# Mutational analysis of a minibinder against Treponema chorismate mutase

Target, chorismate mutase from Treponema: MNRLSAIRGAVTAENTKESIQVQTVKLVKEIIEANNLKLEDFVTIQFTLTKDLDELNPATALRLGKSELPYDLSGVPLFCSQEAYIKGGLEKVIRILITGYFGEAKDLKYIYLDGAKVLRPDIAK

Starting design, a 79-residue minibinder: GLEELSFEELLAEARRLEAQIKGVPYEDQDPLLRRLGDVWAQLMTKAPSEEAREKVDAMVDEFLESIADPYKGRPPPDD

Predicted starting complex, target first:
């Protein structure tokens, strides 16, 4: 059995249902593929949205886009919060924290996409 | 705002910010990096083709690689 660990990620989006769905699914799909995650190992998925992204809940985005994912995540507890507003923060950001039995943290690949890459320049390539 | 800029105008703004970031001390870079992230997000949104999107993605990776020591040997900030 792998150790309990967590994977961080983020992506930017436009405030439309279409963009939030596409970008949420893209982020989750890339996390799954980069880390070769298995459905049975998931424990929770947590999202935050900046206040300027209010057209769609990322949990709903995953349900609507499930055909683009390697498996159905509807059985995994999901939670979405509004990100605390910090002056000068990056706009239109979807952040994710996935917990599960994924093994040692040093072997896990965090995924930052599009404009969110500025949040972790140390992960570039 | 950025939503009014064309794809080419956004490319020019990204290059301007990239040069500006390299010209300031590390402790002054964060607001500029956040602005650049906003510009990159708009570039990805407005890319007229998959080829343009791939070029933007490569430009982003190239810039981030060019500043690969963002902490200049200092410890990373707290999470």
């Amino acid at each position: 059995m792998n150790r309990l660990s967590a994977i961080r990620g983020a992506v930017t989006a436009e405030n439309t249902k279409e963009s939030i769905q596409v970008q949420t699914v893209k982020l989750v799909k890339e996390i799954i593929e980069a880390n070769n995650l298995k459905l049975e190992d998931f424990v929770t998925i947590q999202f935050t949205l900046t206040k300027d992204l209010d057209e769609l809940n990322p949990a709903t985005a995953l349900r609507l886009g499930k055909s683009e994912l390697p498996y159905d995540l509807s059985g995994v507890p999901l939670f979405c919060s509004q990100e605390a507003y910090i002056k000068g923060g990056l706009e239109k950001v979807i952040r994710i924290l996935i917990t599960g039995y994924f093994g040692e943290a040093k072997d896990l690949k965090y995924i930052y996409l599009d404009g969110a890459k500025v949040l972790r320049p140390d992960i570039a390539k | 705002g950025l939503e009014e800029l064309s794809f080419e105008e956004l490319l020019a703004e990204a290059r301007r910010l990239e040069a500006q970031i390299k010209g300031v001390p590390y402790e002054d870079q964060d607001p500029l990096l956040r602005r650049l992230g906003d510009v990159w997000a708009q570039l990805m949104t407005k890319a007229p083709s998959e080829e343009a999107r791939e070029k933007v993605d490569a430009m982003v990776d190239e810039f981030l690689e060019s500043i690969a020591d963002p902490y200049k040997g200092r410890p990373p900030p707290d999470d």

The site on the target comprises a short helical stretch (G115, K117, V118, L119), strand residues (R8, T12, R95, Y112) and surrounding loops, including E14, D114, G88 to K92 and most of R120 to K125. All structures and binding outcomes here are computational predictions, not measurements. Each variant is made from the current lead, initially the starting design, and compared with it. Mutations always refer to the binder.

## The middle of helix 2

G37L with D38E, both in helix 2, ranks lower than the starting design. Neither design is placed reliably on the target, so contacts cannot explain the difference.

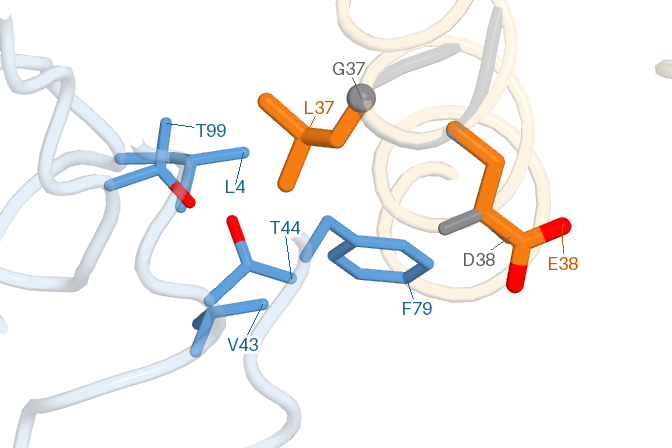
G37L and D38E near target V43, T44 and F79, with the old binder laid onto the new pose, old side chains gray, new ones orange and target residues blue. In every panel, a dashed line is a polar contact in that particular model; the text counts only contacts that most of the models share.

D38N in helix 2 with K55R in helix 3 gives a large predicted gain and becomes the current lead. The binder now adopts a defined pose, in which N38 rests against target E91 and hydrogen-bonds to its backbone, while R55 makes no consistent contact. A neutral amide can donate a hydrogen bond and avoids aspartate's repulsion from a glutamate. That suggests a role for N38, although the variant does not separate the mutations.

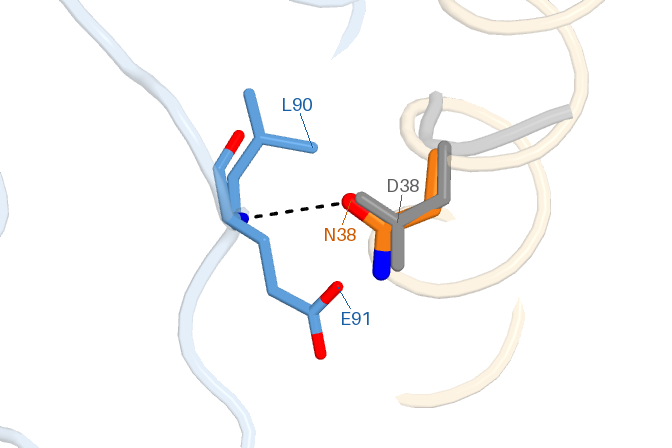
D38N beside target L90 and E91.

Q42Y, a turn further along helix 2, reduces predicted binding. Q42 hydrogen-bonds to target E14, whereas the tyrosine bonds to target K92, and the salt bridge from binder E3 to K92 disappears. The new bond apparently does not repay these losses.

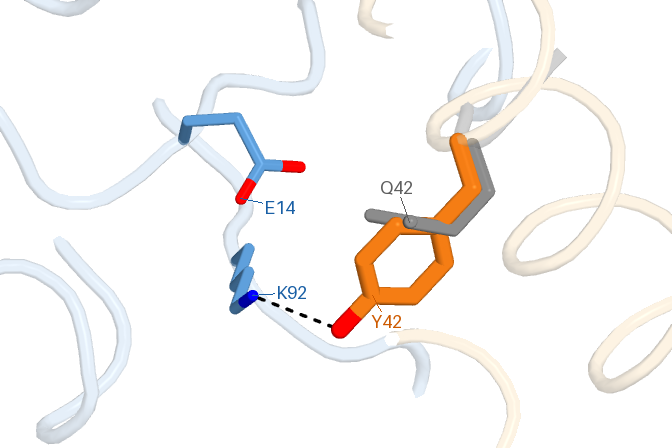
Q42Y with target E14 and K92.

## Helices 2 and 3 at the target surface

L64Q with E65R, in helix 3, ranks far lower. In the current lead, L64 lies against target K117, P121 and A124, while E65 only grazes A124. The variant has no reliable pose, perhaps because a polar amide suits this largely hydrocarbon patch poorly, though the charge reversal may also contribute.

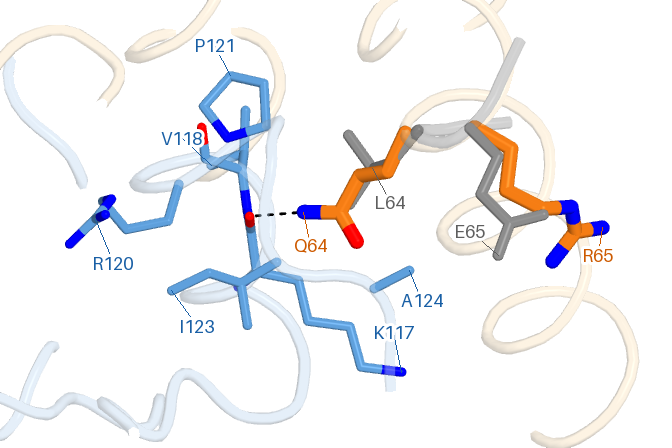
L64Q and E65R near target K117, P121 and A124.

Pairing L64Q with R34S in helix 2 also produces a large predicted loss. R34 makes only glancing contact with target G88, L90, V118 and L119, and the mutated binder again lacks a defined position. The shared L64Q is the natural suspect, but it is not tested alone.

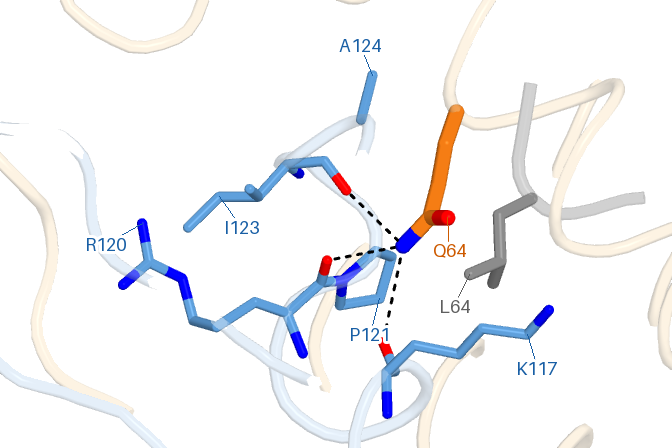
L64Q near target K117, P121 and A124.

With D61W and L64Y in helix 3, predicted binding is greatly reduced. D61 forms a salt bridge with target K117 and lies against target K125. Tryptophan removes that charge, while tyrosine puts a larger ring in place of the leucine beside K117. Either could explain why the pose becomes uncertain.

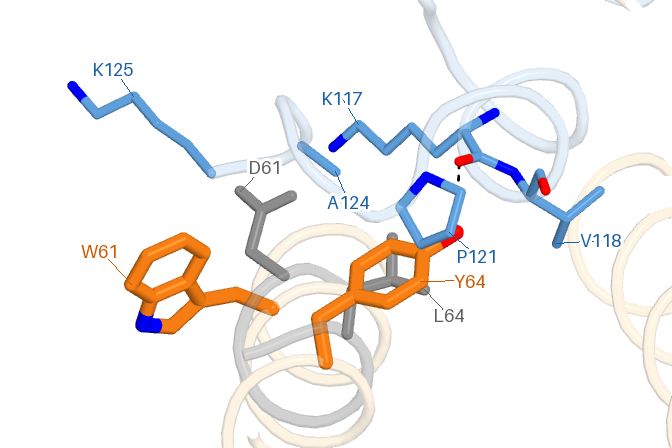
D61W and L64Y with target K117, P121 and K125.

N38A in helix 2 with E65D in helix 3 ranks far lower, and no dependable pose remains. Alanine cannot make the side-chain hydrogen bond to the backbone of target E91. Since E65 only brushes the target, the loss of N38 is the likelier cause, though this is an inference.

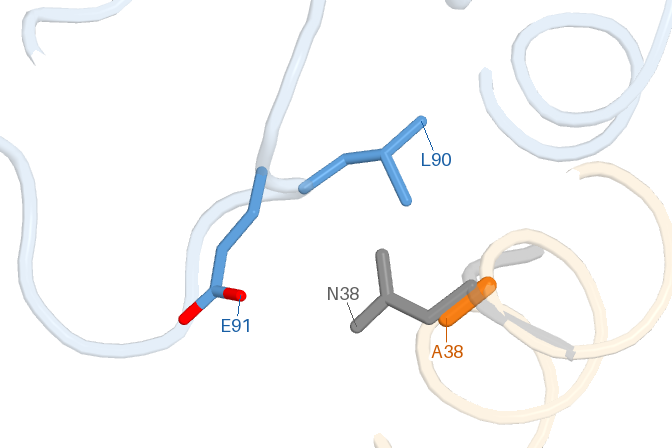
N38A beside target L90 and E91.

## The interface rim and the C-terminal tail

Q29K, early in helix 2, improves predicted binding and is carried forward. Neither residue contacts the target consistently, although binder D79, at the far end of the chain, now meets target L119. The contacts offer no direct explanation for the gain.

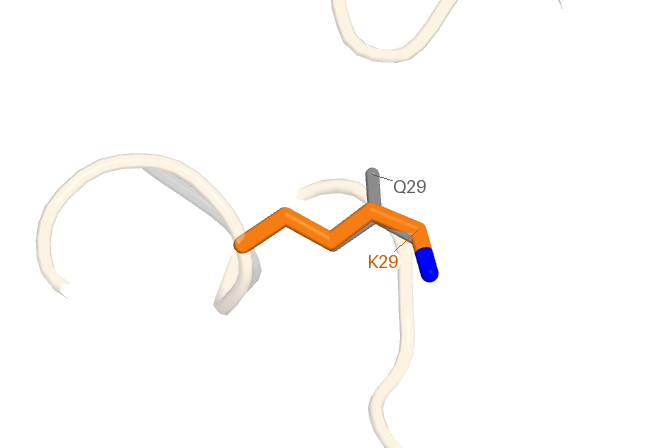
Q29K, with no target residue near enough to be drawn.

D79F, at the tip of the tail loop, ranks lower. The aspartate forms salt bridges with target R8 and R120, a hydrogen bond with Y112 and backbone hydrogen bonds with R8 and R95, and it rests against L119 and R120. Phenylalanine merely skims R8, and the pose shifts. This arginine-rich patch appears to suit a small acid better than an uncharged ring.

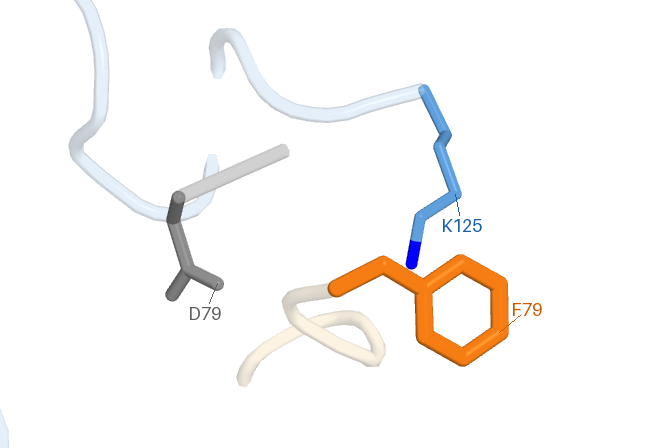
D79F and target K125, with the old binder laid onto the new pose.

G73K, at the end of helix 3, ranks far higher and joins the current lead. Position 73 has no stable target contact before or after. Elsewhere, binder L33 gains contact with target V118, and binder R34 meets target G89 and hydrogen-bonds to the backbone of G88. Binder P70, P76 and D79 lose packing against target P121, R120 and L119, respectively. Replacing a flexible glycine may steady the helix end and adjust how the binder sits, but any such effect is indirect.

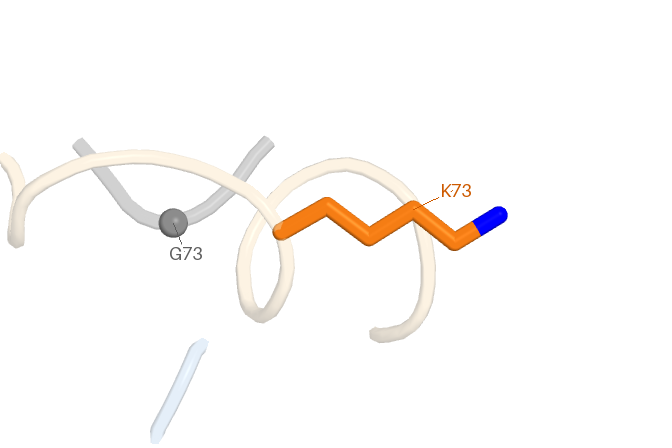
G73K, with no target residue close enough to appear.

## Contacts along helix 2, helix 3 and the tail

N38E in helix 2 causes a large predicted loss. The asparagine's hydrogen bond to the backbone of target E91 gives way to an undefined pose. This single mutation shows that position 38 matters in its own right. Glutamate is longer, lacks a side-chain donor and brings negative charge toward E91, all plausible penalties.

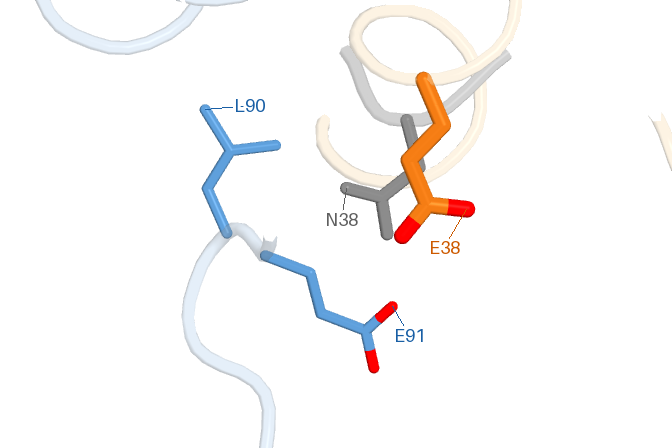
N38E beside target L90 and E91.

P76H with D79W, both in the tail, reduces predicted binding. P76 only grazes target R120 and D122, whereas H76 makes backbone-mediated hydrogen bonds with target R8 and K125. W79 reaches target R8 and R95 but lacks the aspartate's salt bridges and its bond to Y112. The pose shifts, with binder L33, L64 and I67 meeting target I123, and binder L64 and Y71 leaving target P121. As with D79F, losing the acid may outweigh the new contacts.

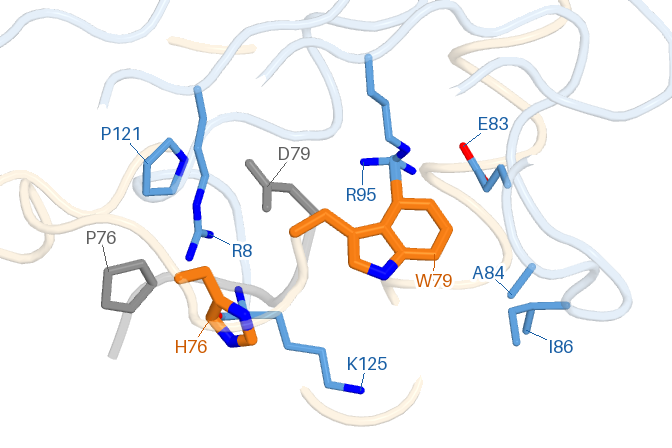
P76H and D79W with target R8, R95, P121 and K125.

W40Y in helix 2 with V60I in helix 3 yields a predicted gain, and both are kept. Position 40 still lies against target V118 and position 60 against target K117, while binder L64 moves from target P121 to V118. A smaller ring and a larger aliphatic side chain may fit the target helix better together, but their separate contributions are unknown.

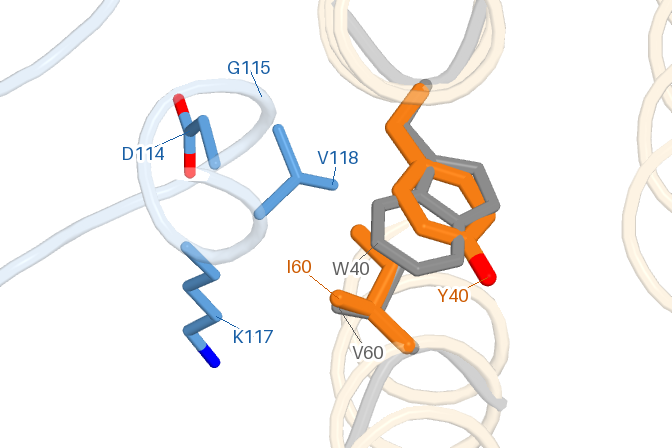
W40Y and V60I around target D114, G115, K117 and V118.

I67F in helix 3 ranks lower. Both side chains make only marginal contact with target P121, but binder L64 loses target V118 and binder P77 loses target D122. The ring seems to disturb nearby packing without adding any of its own.

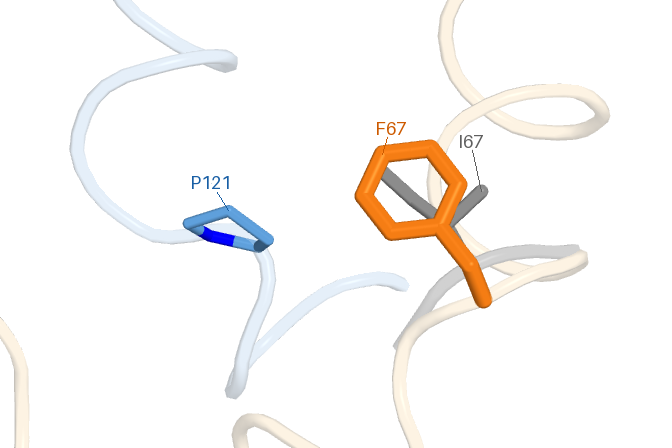
I67F beside target P121.

For N38H in helix 2 with D79E in the tail, predicted binding is reduced. Histidine keeps the bond to the backbone of target E91 and adds contact with L90. E79 forms a salt bridge with target R95 in place of those with R8 and R120, along with backbone hydrogen bonds to R8 and Y112. Binder D78 and P76 take up target R120, while binder P77 loses both it and target D122. The longer acid may fit the arginine patch less well, although histidine could share the blame.

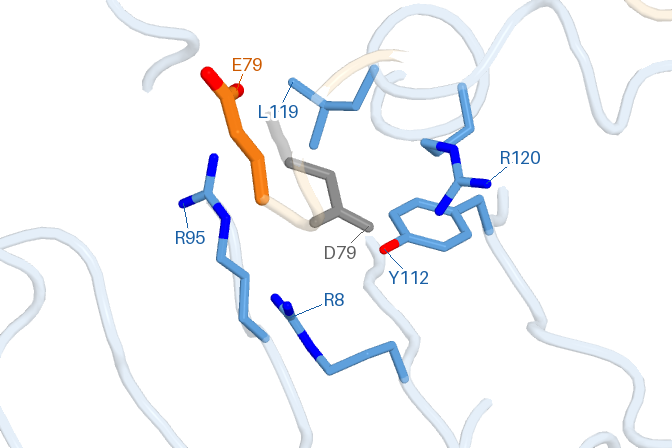
D79E among target R8, R95, Y112 and R120.

## The target-facing side of helix 2

K29R with M44Q gives a predicted loss. Position 29 remains without a consistent contact. Q44 preserves the methionine's contact with target D114 and adds a hydrogen bond to the backbone of target G115, while binder R53 gains a salt bridge with D114. However, target K117 loses its salt bridge with binder D57 and its packing with binder I60, which may cost more than the new polar contacts return.

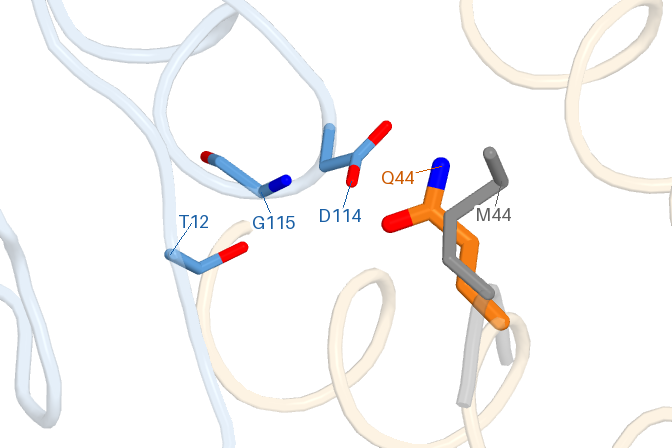
M44Q near target T12, D114 and G115.

T45Y leaves predicted binding essentially unchanged, and the current lead keeps threonine. Both residues rest against target E14, but only threonine hydrogen-bonds to it. That bond may be dispensable, or the ring's larger surface may compensate.

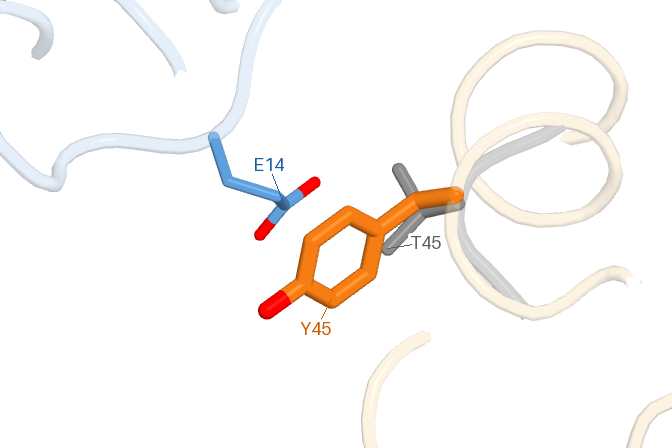
T45Y beside target E14.

G37L on its own ranks far lower. The glycine sits just within reach of target L90, G115 and V118. Leucine presses against V118 and the pose shifts: binder L33, R34 and A41 lose packing with target V118, G89 and T12, respectively, while binder R34 and N38 find new contacts along target G88 to L90. The absence of a side chain probably lets helix 2 approach closely.

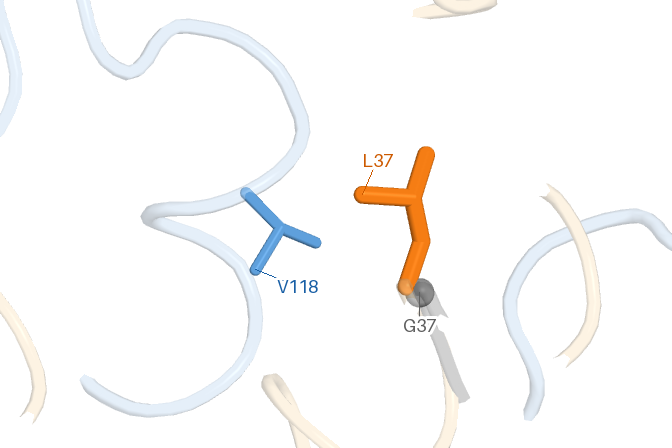
G37L and target V118, with the old binder laid onto the new pose.

## The complete interface

The best design carries Q29K, D38N, W40Y, K55R, V60I and G73K. It ranks far higher than the starting design, and its interface is predicted with confidence.

Final sequence: GLEELSFEELLAEARRLEAQIKGVPYEDKDPLLRRLGNVYAQLMTKAPSEEARERVDAMIDEFLESIADPYKKRPPPDD

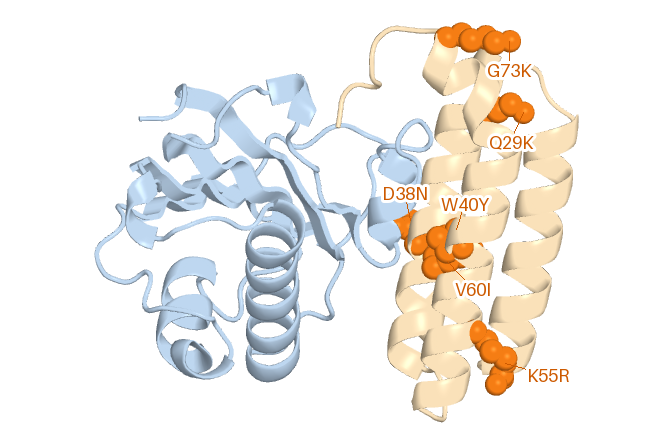
The whole final complex, with the target pale blue, the binder pale orange and side chains that differ from the start as orange spheres.

The predictions favor a binder that engages three parts of this target. At the target's E91 loop, they favor a neutral hydrogen-bond donor at binder position 38, with asparagine the best supported, and binder R34 reaches the backbone nearby. At the target helix, they favor hydrophobic or aromatic side chains (binder L33, Y40, I60 and L64) around target V118 and K117, with binder D57 and D61 pairing with the lysine's charge. At the patch formed by target R8, R95, Y112 and R120, they favor a short acid at binder position 79.

Around these anchors, the higher-ranked designs keep glycine at position 37 and glutamine at 42, which bonds to target E14, while position 45 accepts threonine or tyrosine. Lysines at binder positions 29 and 73 improve predicted binding without consistently touching the target. The predictions argue against bulk at 37, an acid at 38 and aromatic rings at 42, 67 or 79. On the weaker evidence of paired mutations, they also argue against replacing L64 or trading away contacts with target K117 for new polar ones.